Tuning a minibinder against a Micromonosporaceae polyketide cyclase family protein

The starting design is a 76-residue minibinder that rests its third and fourth helices against a Micromonosporaceae protein annotated as polyketide cyclase / dehydrase and lipid transport. All structures and outcomes here are computed, not measured.

Target sequence: MTRTVEGIRIFRGPQGVPEGALRRFVGTTDRESQAALDRCKDLLIAVTHWVPPRGAASAGVEGWKARTPEWFVRACAPDVFPARAEASRADDGQPWAFADWIRWFDQSSGLQRSWRWWDGGITGDADFWIEVEVFEAPAVGALTWMMRAAGARSVAEAARPGRSAGVSRSGPGSGR

Starting design: ETREEAQRALFRFLAEHGIPVSPRNRERLKRLSKDLLAYLHHISRMEWKRTAGEPFAVRAAEVSHVVTSFVDENVP

Predicted starting complex, target first:
């Protein structure tokens, strides 16, 4: 899937047919669910559509920080250099260093996300949810850190709303 | 909104901010779908807002780079 298709999903809602299993993550906020969801959308669009200057292989960590919404950079833990490439980081509730997080979006890093945005929405003023396509053994720590940085005091995986048993999940994603 | 409205909104934005677009890329932009035009307009506005505080020529060049890269990715 191209980054343009993911961006349109963030901008306009689900596009196409999911290629991976859909999983839902719910962030609980202090009555700011819409603002938190909007911050997640803005962040993802910013980092997926940034293109390094012509002739550069990578923007470098400082170049990426300059292109990233300031609220996110401020929420991140201090960078430790050199950064270690980990296949995934377990969600231990601690902030990520920006240099570690951004590697999942920097095409020069050699890392590739095992999740892609499918849909997002709110449930009242406290909760927002993000659904992602996931592949094989997904590493979702970068997703859950983003949600916490955006304002979720807790993030938990939840069942997607469904119908009775036997209902197909092949249709367009529901915001529920 | 129609495809024509999305195209007019994008082109108005580009003209109002002096964003350079080659004649070739102008024709390629006209080939984009409604959703691609609207999305490109959105990310172009984001880039313009992000570069607030830079010299005008720098801001225009940054947005032009976004537009060119987008067209290259999405138009054959």
């Amino acid at each position: 899937m191209t980054r343009t298709v993911e961006g349109i999903r963030i901008f306009r809602g689900p596009q196409g047919v999911p290629e991976g299993a859909l999983r839902r993550f719910v962030g609980t906020t202090d009555r700011e669910s819409q603002a938190a969801l909007d911050r997640c959308k803005d962040l993802l669009i910013a980092v997926t559509h940034w293109v390094p200057p012509r002739g550069a292989a990578s923007a470098g960590v400082e170049g990426w920080k300059a292109r990233t919404p300031e609220w996110f950079v401020r929420a991140c833990a201090p960078d430790v250099f050199p950064a270690r490439a980990e296949a995934s980081r377990a969600d231990d509730g601690q902030p990520w260093a920006f240099a570690d997080w951004i590697r999942w979006f920097d095409q020069s890093s050699g890392l590739q996300r095992s999740w892609r945005w499918w849909d997002g929405g709110i449930t009242g003023d406290a909760d927002f949810w993000i659904e992602v396509e996931v592949f094989e053994a997904p590493a979702v720590g970068a997703l859950t850190w983003m949600m916490r940085a955006a304002g979720a005091r807790s993030v938990a995986e939840a069942a997607r709303p469904g119908r009775s048993a036997g209902v197909s999940r092949s249709g367009p994603g529901s915001g529920r | 909104e129609t495809r024509e409205e999305a195209q007019r909104a994008l082109f108005r934005f580009l003209a109002e901010h002096g964003i350079p677009v080659s004649p070739r890329n102008r024709e390629r932009l006209k080939r984009l779908s409604k959703d691609l035009l609207a999305y490109l307009h959105h990310i172009s506005r984001m880039e313009w807002k992000r570069t607030a505080g830079e010299p005008f020529a720098v801001r225009a060049a940054e947005v032009s780079h976004v537009v060119t890269s987008f067209v290259d990715e999405n138009v054959p």

On binder helix 3, Leu36, Ala38, Tyr39, His42 and Met46 cover a largely nonpolar patch formed by target Gly7, Ile8, Phe11, Ile45 and Ala46. Binder Glu47 and Glu62 form salt bridges with target Arg67, and binder Arg50 lies against that same arginine. Along helix 4, His65 meets the target loop around Val51, while Phe70, Glu73 and Asn74 gather around target Thr4.

Each trial alters the current lead, the best design up to that point. The first tries Lys34→Leu, and the variant is predicted to bind tighter than the start. Neither side chain at this helix 3 position steadily touches the target. Elsewhere, binder Val66 settles against target His49, while binder Tyr39 loses its hold on that histidine and binder His65 stops packing against target Val51. The benefit may be indirect, perhaps through the binder's own packing. Leu34 is carried forward.

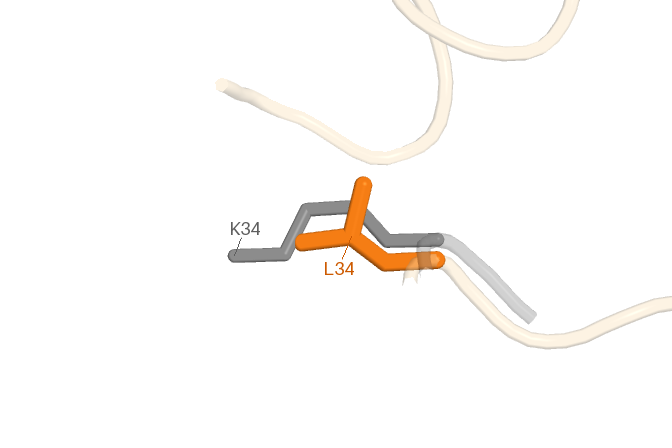
Lys34→Leu, with the old side chain gray and the new one orange; target residues, blue in close-ups, are too distant to appear here. Throughout, dashed lines are the polar contacts of just the one model drawn; the text goes by what most predictions agree on, which may be fewer bonds.

The next trial, Val66→Asn, is computed to underperform the current lead. Valine on helix 4 rests against target His49, whereas asparagine only grazes target Val51. A polar amide is costly to remove from water unless it finds hydrogen-bond partners, so it is probably a poor replacement for this small nonpolar contact. Val66 stays.

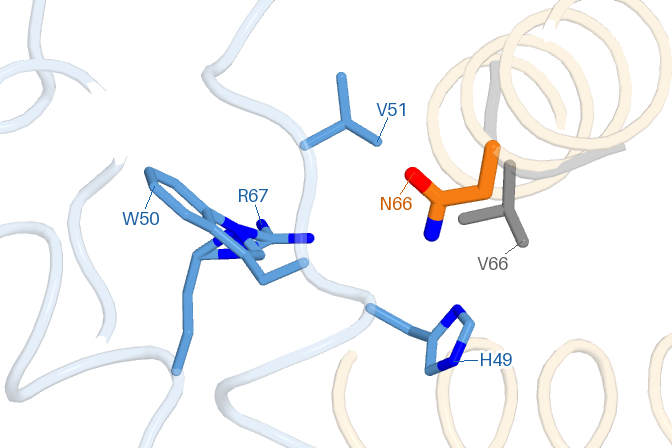
Val66→Asn beside target His49, Trp50, Val51 and Arg67.

As modelled, His65→Phe is a loss for binding. In the current lead, this helix 4 histidine hydrogen-bonds to the backbone of target Val51 and leans on target Pro53. Phenylalanine keeps the proline contact but has no ring nitrogen to make the bond, and binder Val66 also slips off target His49. A ring alone seems insufficient against this loop.

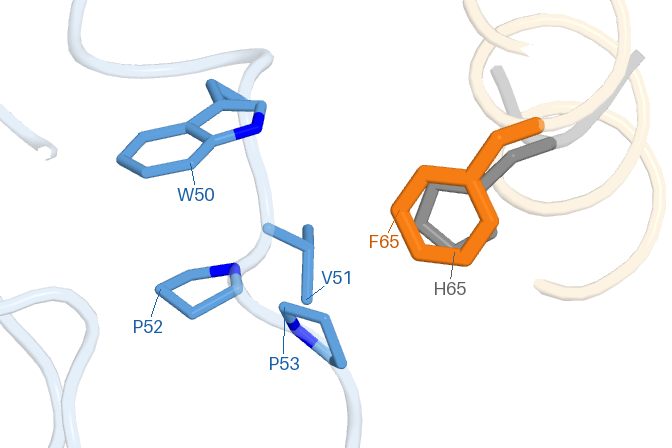
His65→Phe beside target Trp50, Val51, Pro52 and Pro53.

On helix 3, His42→Met lowers predicted binding. Histidine lies against target Phe11, and methionine keeps that contact while also reaching target Ile45. Touching more of the target does not guarantee a gain: a flexible chain may suit the phenylalanine less well than a flat ring does.

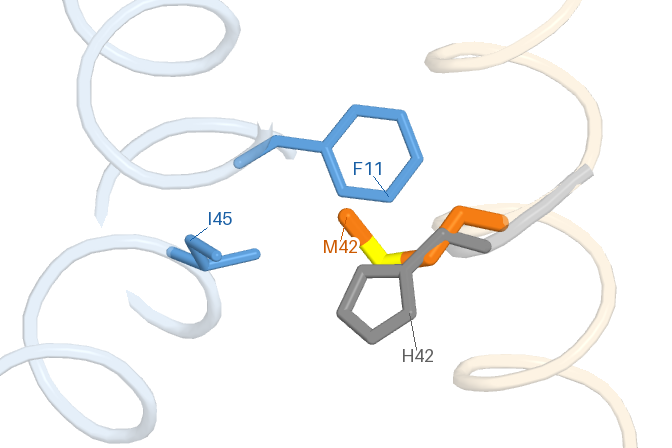
His42→Met with target Phe11 and Ile45.

Engineered into the current lead, His42→Tyr roughly preserves predicted binding. Tyrosine touches target Phe11 and Ile45, just as methionine does, but without the penalty. The comparison supports a preference for an aromatic ring here and suggests that reaching Ile45 adds little. With no clear gain, His42 remains.

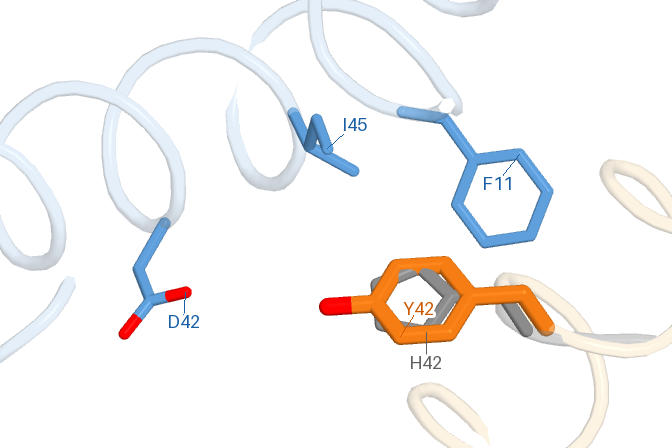
His42→Tyr with target Phe11, Asp42 and Ile45.

The computed effect of Arg50→Glu on binding, judged against the current lead, is a large reduction. Arg50 on helix 3 sits against target Arg67 despite their shared positive charge. Glutamate might seem the natural partner, yet it forms no salt bridge and merely brushes target Ala46, His49 and Arg67. Arginines can stack their flat ends, and such packing may outweigh the repulsion, especially with binder Glu62 nearby.

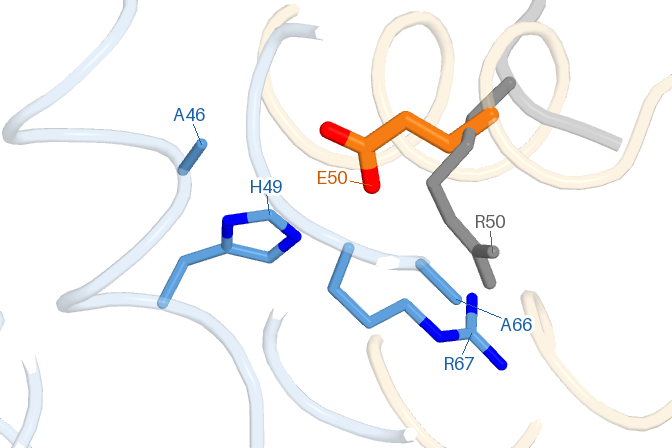
Arg50→Glu among target Ala46, His49, Ala66 and Arg67.

Set against the current lead, the Leu37→Tyr variant is predicted to bind tighter. Neither residue at this helix 3 position makes a lasting contact with the target. Nearby, binder Asp35 takes over from Leu36 against target Ile8, and farther away binder Glu73 gains a hydrogen bond to the backbone of target Arg3. The larger ring may adjust how the helices sit, though the contacts do not establish the cause. Tyr37 joins Leu34 in the current lead.

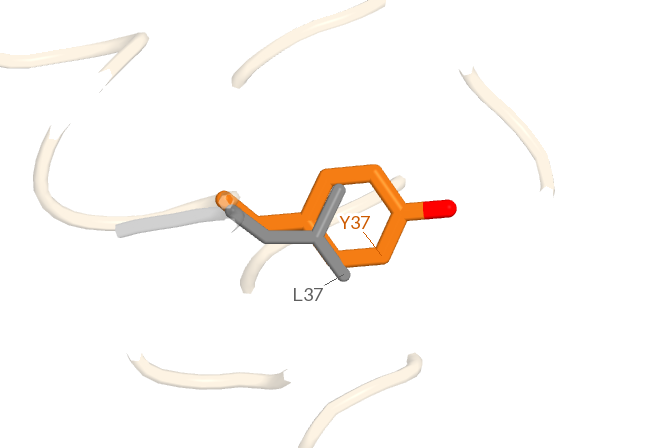
Leu37→Tyr, with no target residue near enough to be drawn.

The Glu73→Ala trial about matches the current lead in predicted binding. Near the end of helix 4, glutamate forms a salt bridge with target Arg3 and hydrogen-bonds to its backbone and to target Thr4. Alanine gives all of this up. Such polar contacts may earn little more than the cost of displacing water and fixing a flexible side chain. Glu73 is kept.

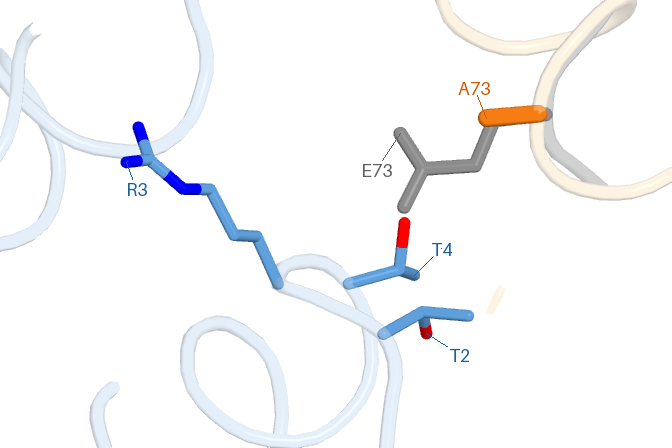
Glu73→Ala near target Thr2, Arg3 and Thr4.

Tried again with Tyr37 in place, Arg50→Glu is a large loss for modelled binding. The arginine now hydrogen-bonds to the backbone of target Ala66 as well as lying against target Arg67, while glutamate holds no steady contact. The same result in both backgrounds suggests that reach and shape matter more here than simple charge matching.

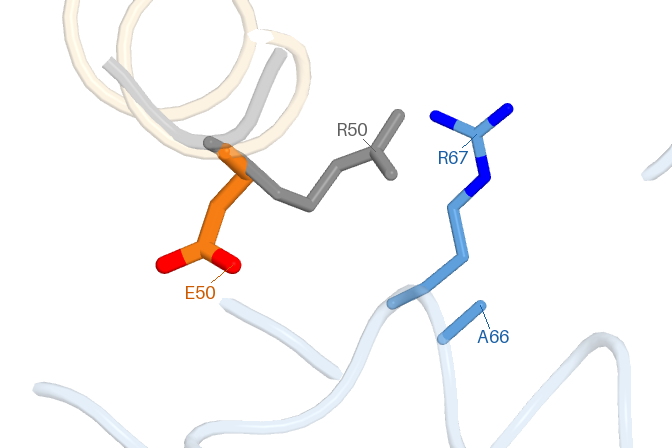
Arg50→Glu with target Ala66 and Arg67.

On helix 4, Glu62→Trp keeps predicted binding about steady. The salt bridge to target Arg67 gives way to packing against target Trp50, Pro53 and Arg67. Binder Ser69 also meets target Val51, while binder Val66 leaves target His49 and binder Glu73 loses its bond to the target backbone. The broad indole ring plausibly makes up for the lost charge pair, but the trade is even, so Glu62 stays.

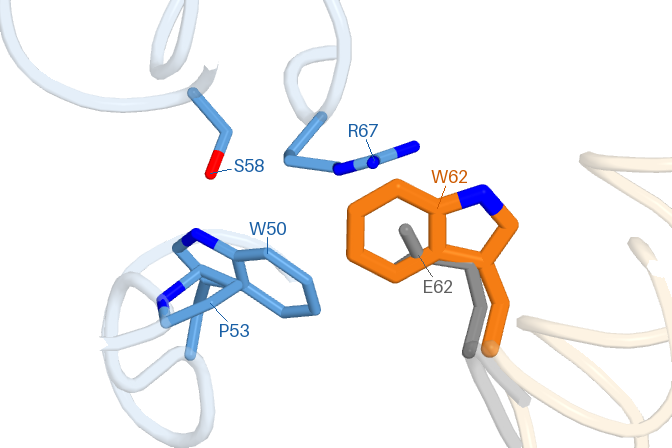
Glu62→Trp among target Trp50, Pro53, Ser58 and Arg67.

Introduced into the current lead, Glu62→Gln is expected to loosen binding. Glutamine has nearly the shape of glutamate but no charge, and the salt bridge dwindles to glancing contact with target Trp50 and Arg67. Binder Glu73 also shifts, touching target Met1 and losing its bond to the backbone of target Arg3. Position 62 appears to need either a charge pair or broad packing, and glutamine supplies neither.

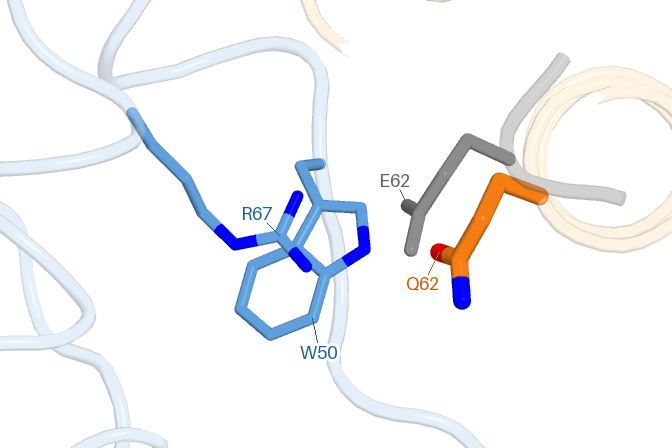
Glu62→Gln with target Trp50 and Arg67.

The predicted effect of Leu34→Lys, which restores the starting residue, is a large drop in binding from the current lead. Again, neither side chain steadily touches the target, but binder Asp35 loses its packing against target Ile8 and binder His65 parts from target Trp50. Leucine thus still matters with Tyr37 present, presumably by supporting the binder's shape or placement, and it is retained.

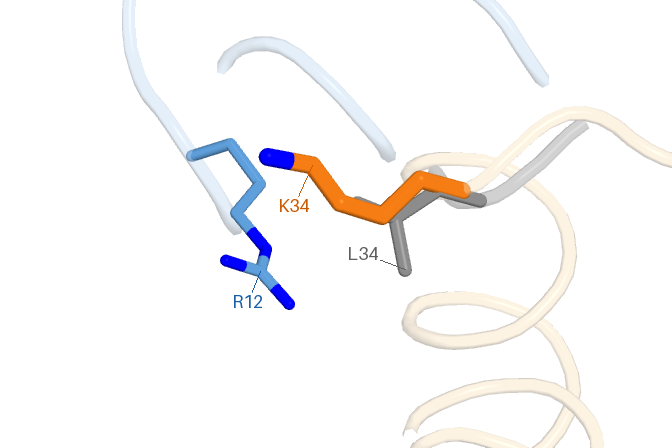
Leu34→Lys with target Arg12.

Compared with the current lead, the His65→Asn variant is computed to bind more weakly. Asparagine keeps the hydrogen bond to the backbone of target Val51 but loses histidine's packing against target Trp50 and Pro53. This complements the phenylalanine trial, which keeps a ring and loses the bond. Histidine probably suits the loop because it offers both.

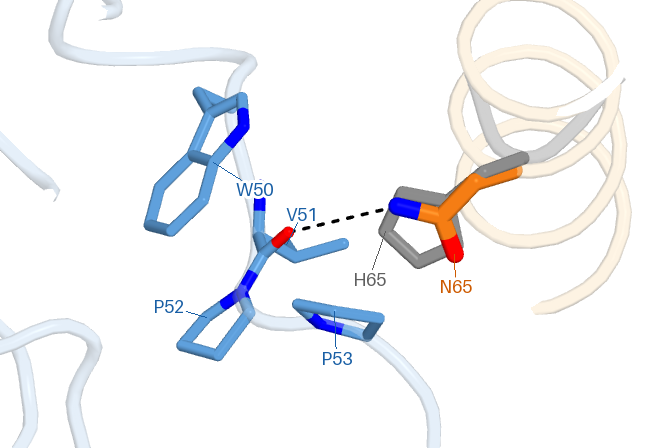
His65→Asn beside target Trp50, Val51, Pro52 and Pro53.

The Asp35→Leu trial falls far below the current lead in predicted binding. Aspartate on helix 3 rests against target Ile8 and forms a salt bridge with target Arg12. The leucine variant cannot be placed reliably on the target, so its contacts are unknown. Losing the charge pair is a reasonable explanation, but a tentative one.

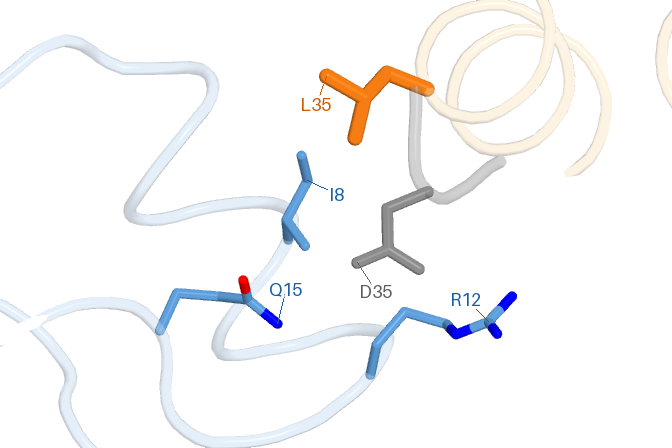
Asp35→Leu, with the variant laid onto the earlier design's pose, near target Ile8, Arg12 and Gln15.

By prediction, Ile43→Tyr is a large loss for binding. Isoleucine on helix 3 sits against target His49. Tyrosine keeps that contact, reaches target Ile45 and hydrogen-bonds to the backbone of target Trp50, while binder Tyr39 and Glu73 also gain contacts. However, binder Asp35, Met46 and His65 lose their packing against target Ile8, Ala46 and Trp50, respectively. The bulky ring may win local contacts by disturbing the wider fit, and Ile43 stays.

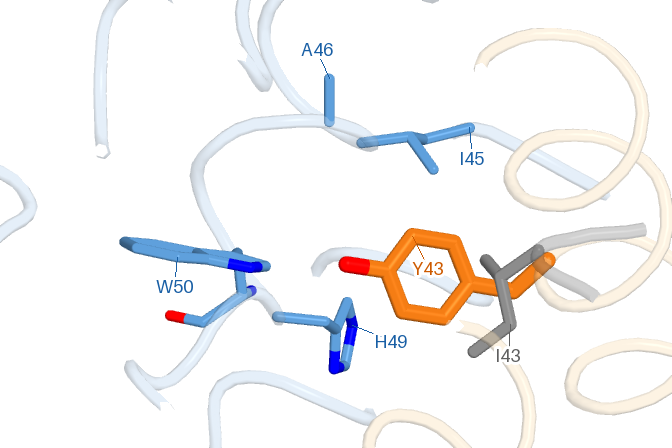
Ile43→Tyr among target Ile45, Ala46, His49 and Trp50.

The best design overall carries Lys34→Leu + Leu37→Tyr. It is predicted to bind far better than the start, and its interface is modelled with confidence.

Final design: ETREEAQRALFRFLAEHGIPVSPRNRERLKRLSLDLYAYLHHISRMEWKRTAGEPFAVRAAEVSHVVTSFVDENVP

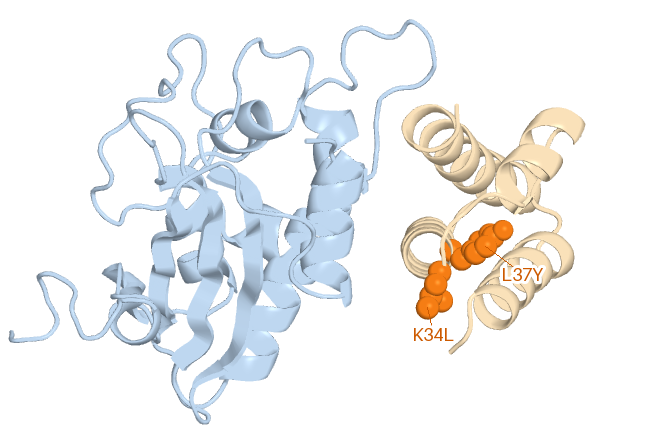
The final complex, with the target pale blue, the binder pale orange, and the changed side chains Leu34 and Tyr37 as orange spheres.

The predictions favor a binder whose helix 3 covers the target's nonpolar patch with Tyr39, Met46 and an aromatic ring at position 42, either histidine or tyrosine. Around these, they favor aspartate at 35 for target Arg12, a compact nonpolar residue at 43 for target His49, and arginine at 50 alongside target Arg67. On helix 4, they favor glutamate or tryptophan at 62, histidine at 65 to both pack against and hydrogen-bond to the target loop, and nonpolar valine at 66. Binder Glu73 appears dispensable despite its polar contacts.

The changes to avoid, on these predictions, are reversing the charge at 50, replacing the acid at 35 with leucine or at 62 with glutamine, putting tyrosine at 43, methionine at 42 or asparagine at 66, and keeping only half of histidine's role at 65. Leucine at 34 and tyrosine at 37 are worth keeping, since the predicted gains come from these positions even though neither steadily touches the target.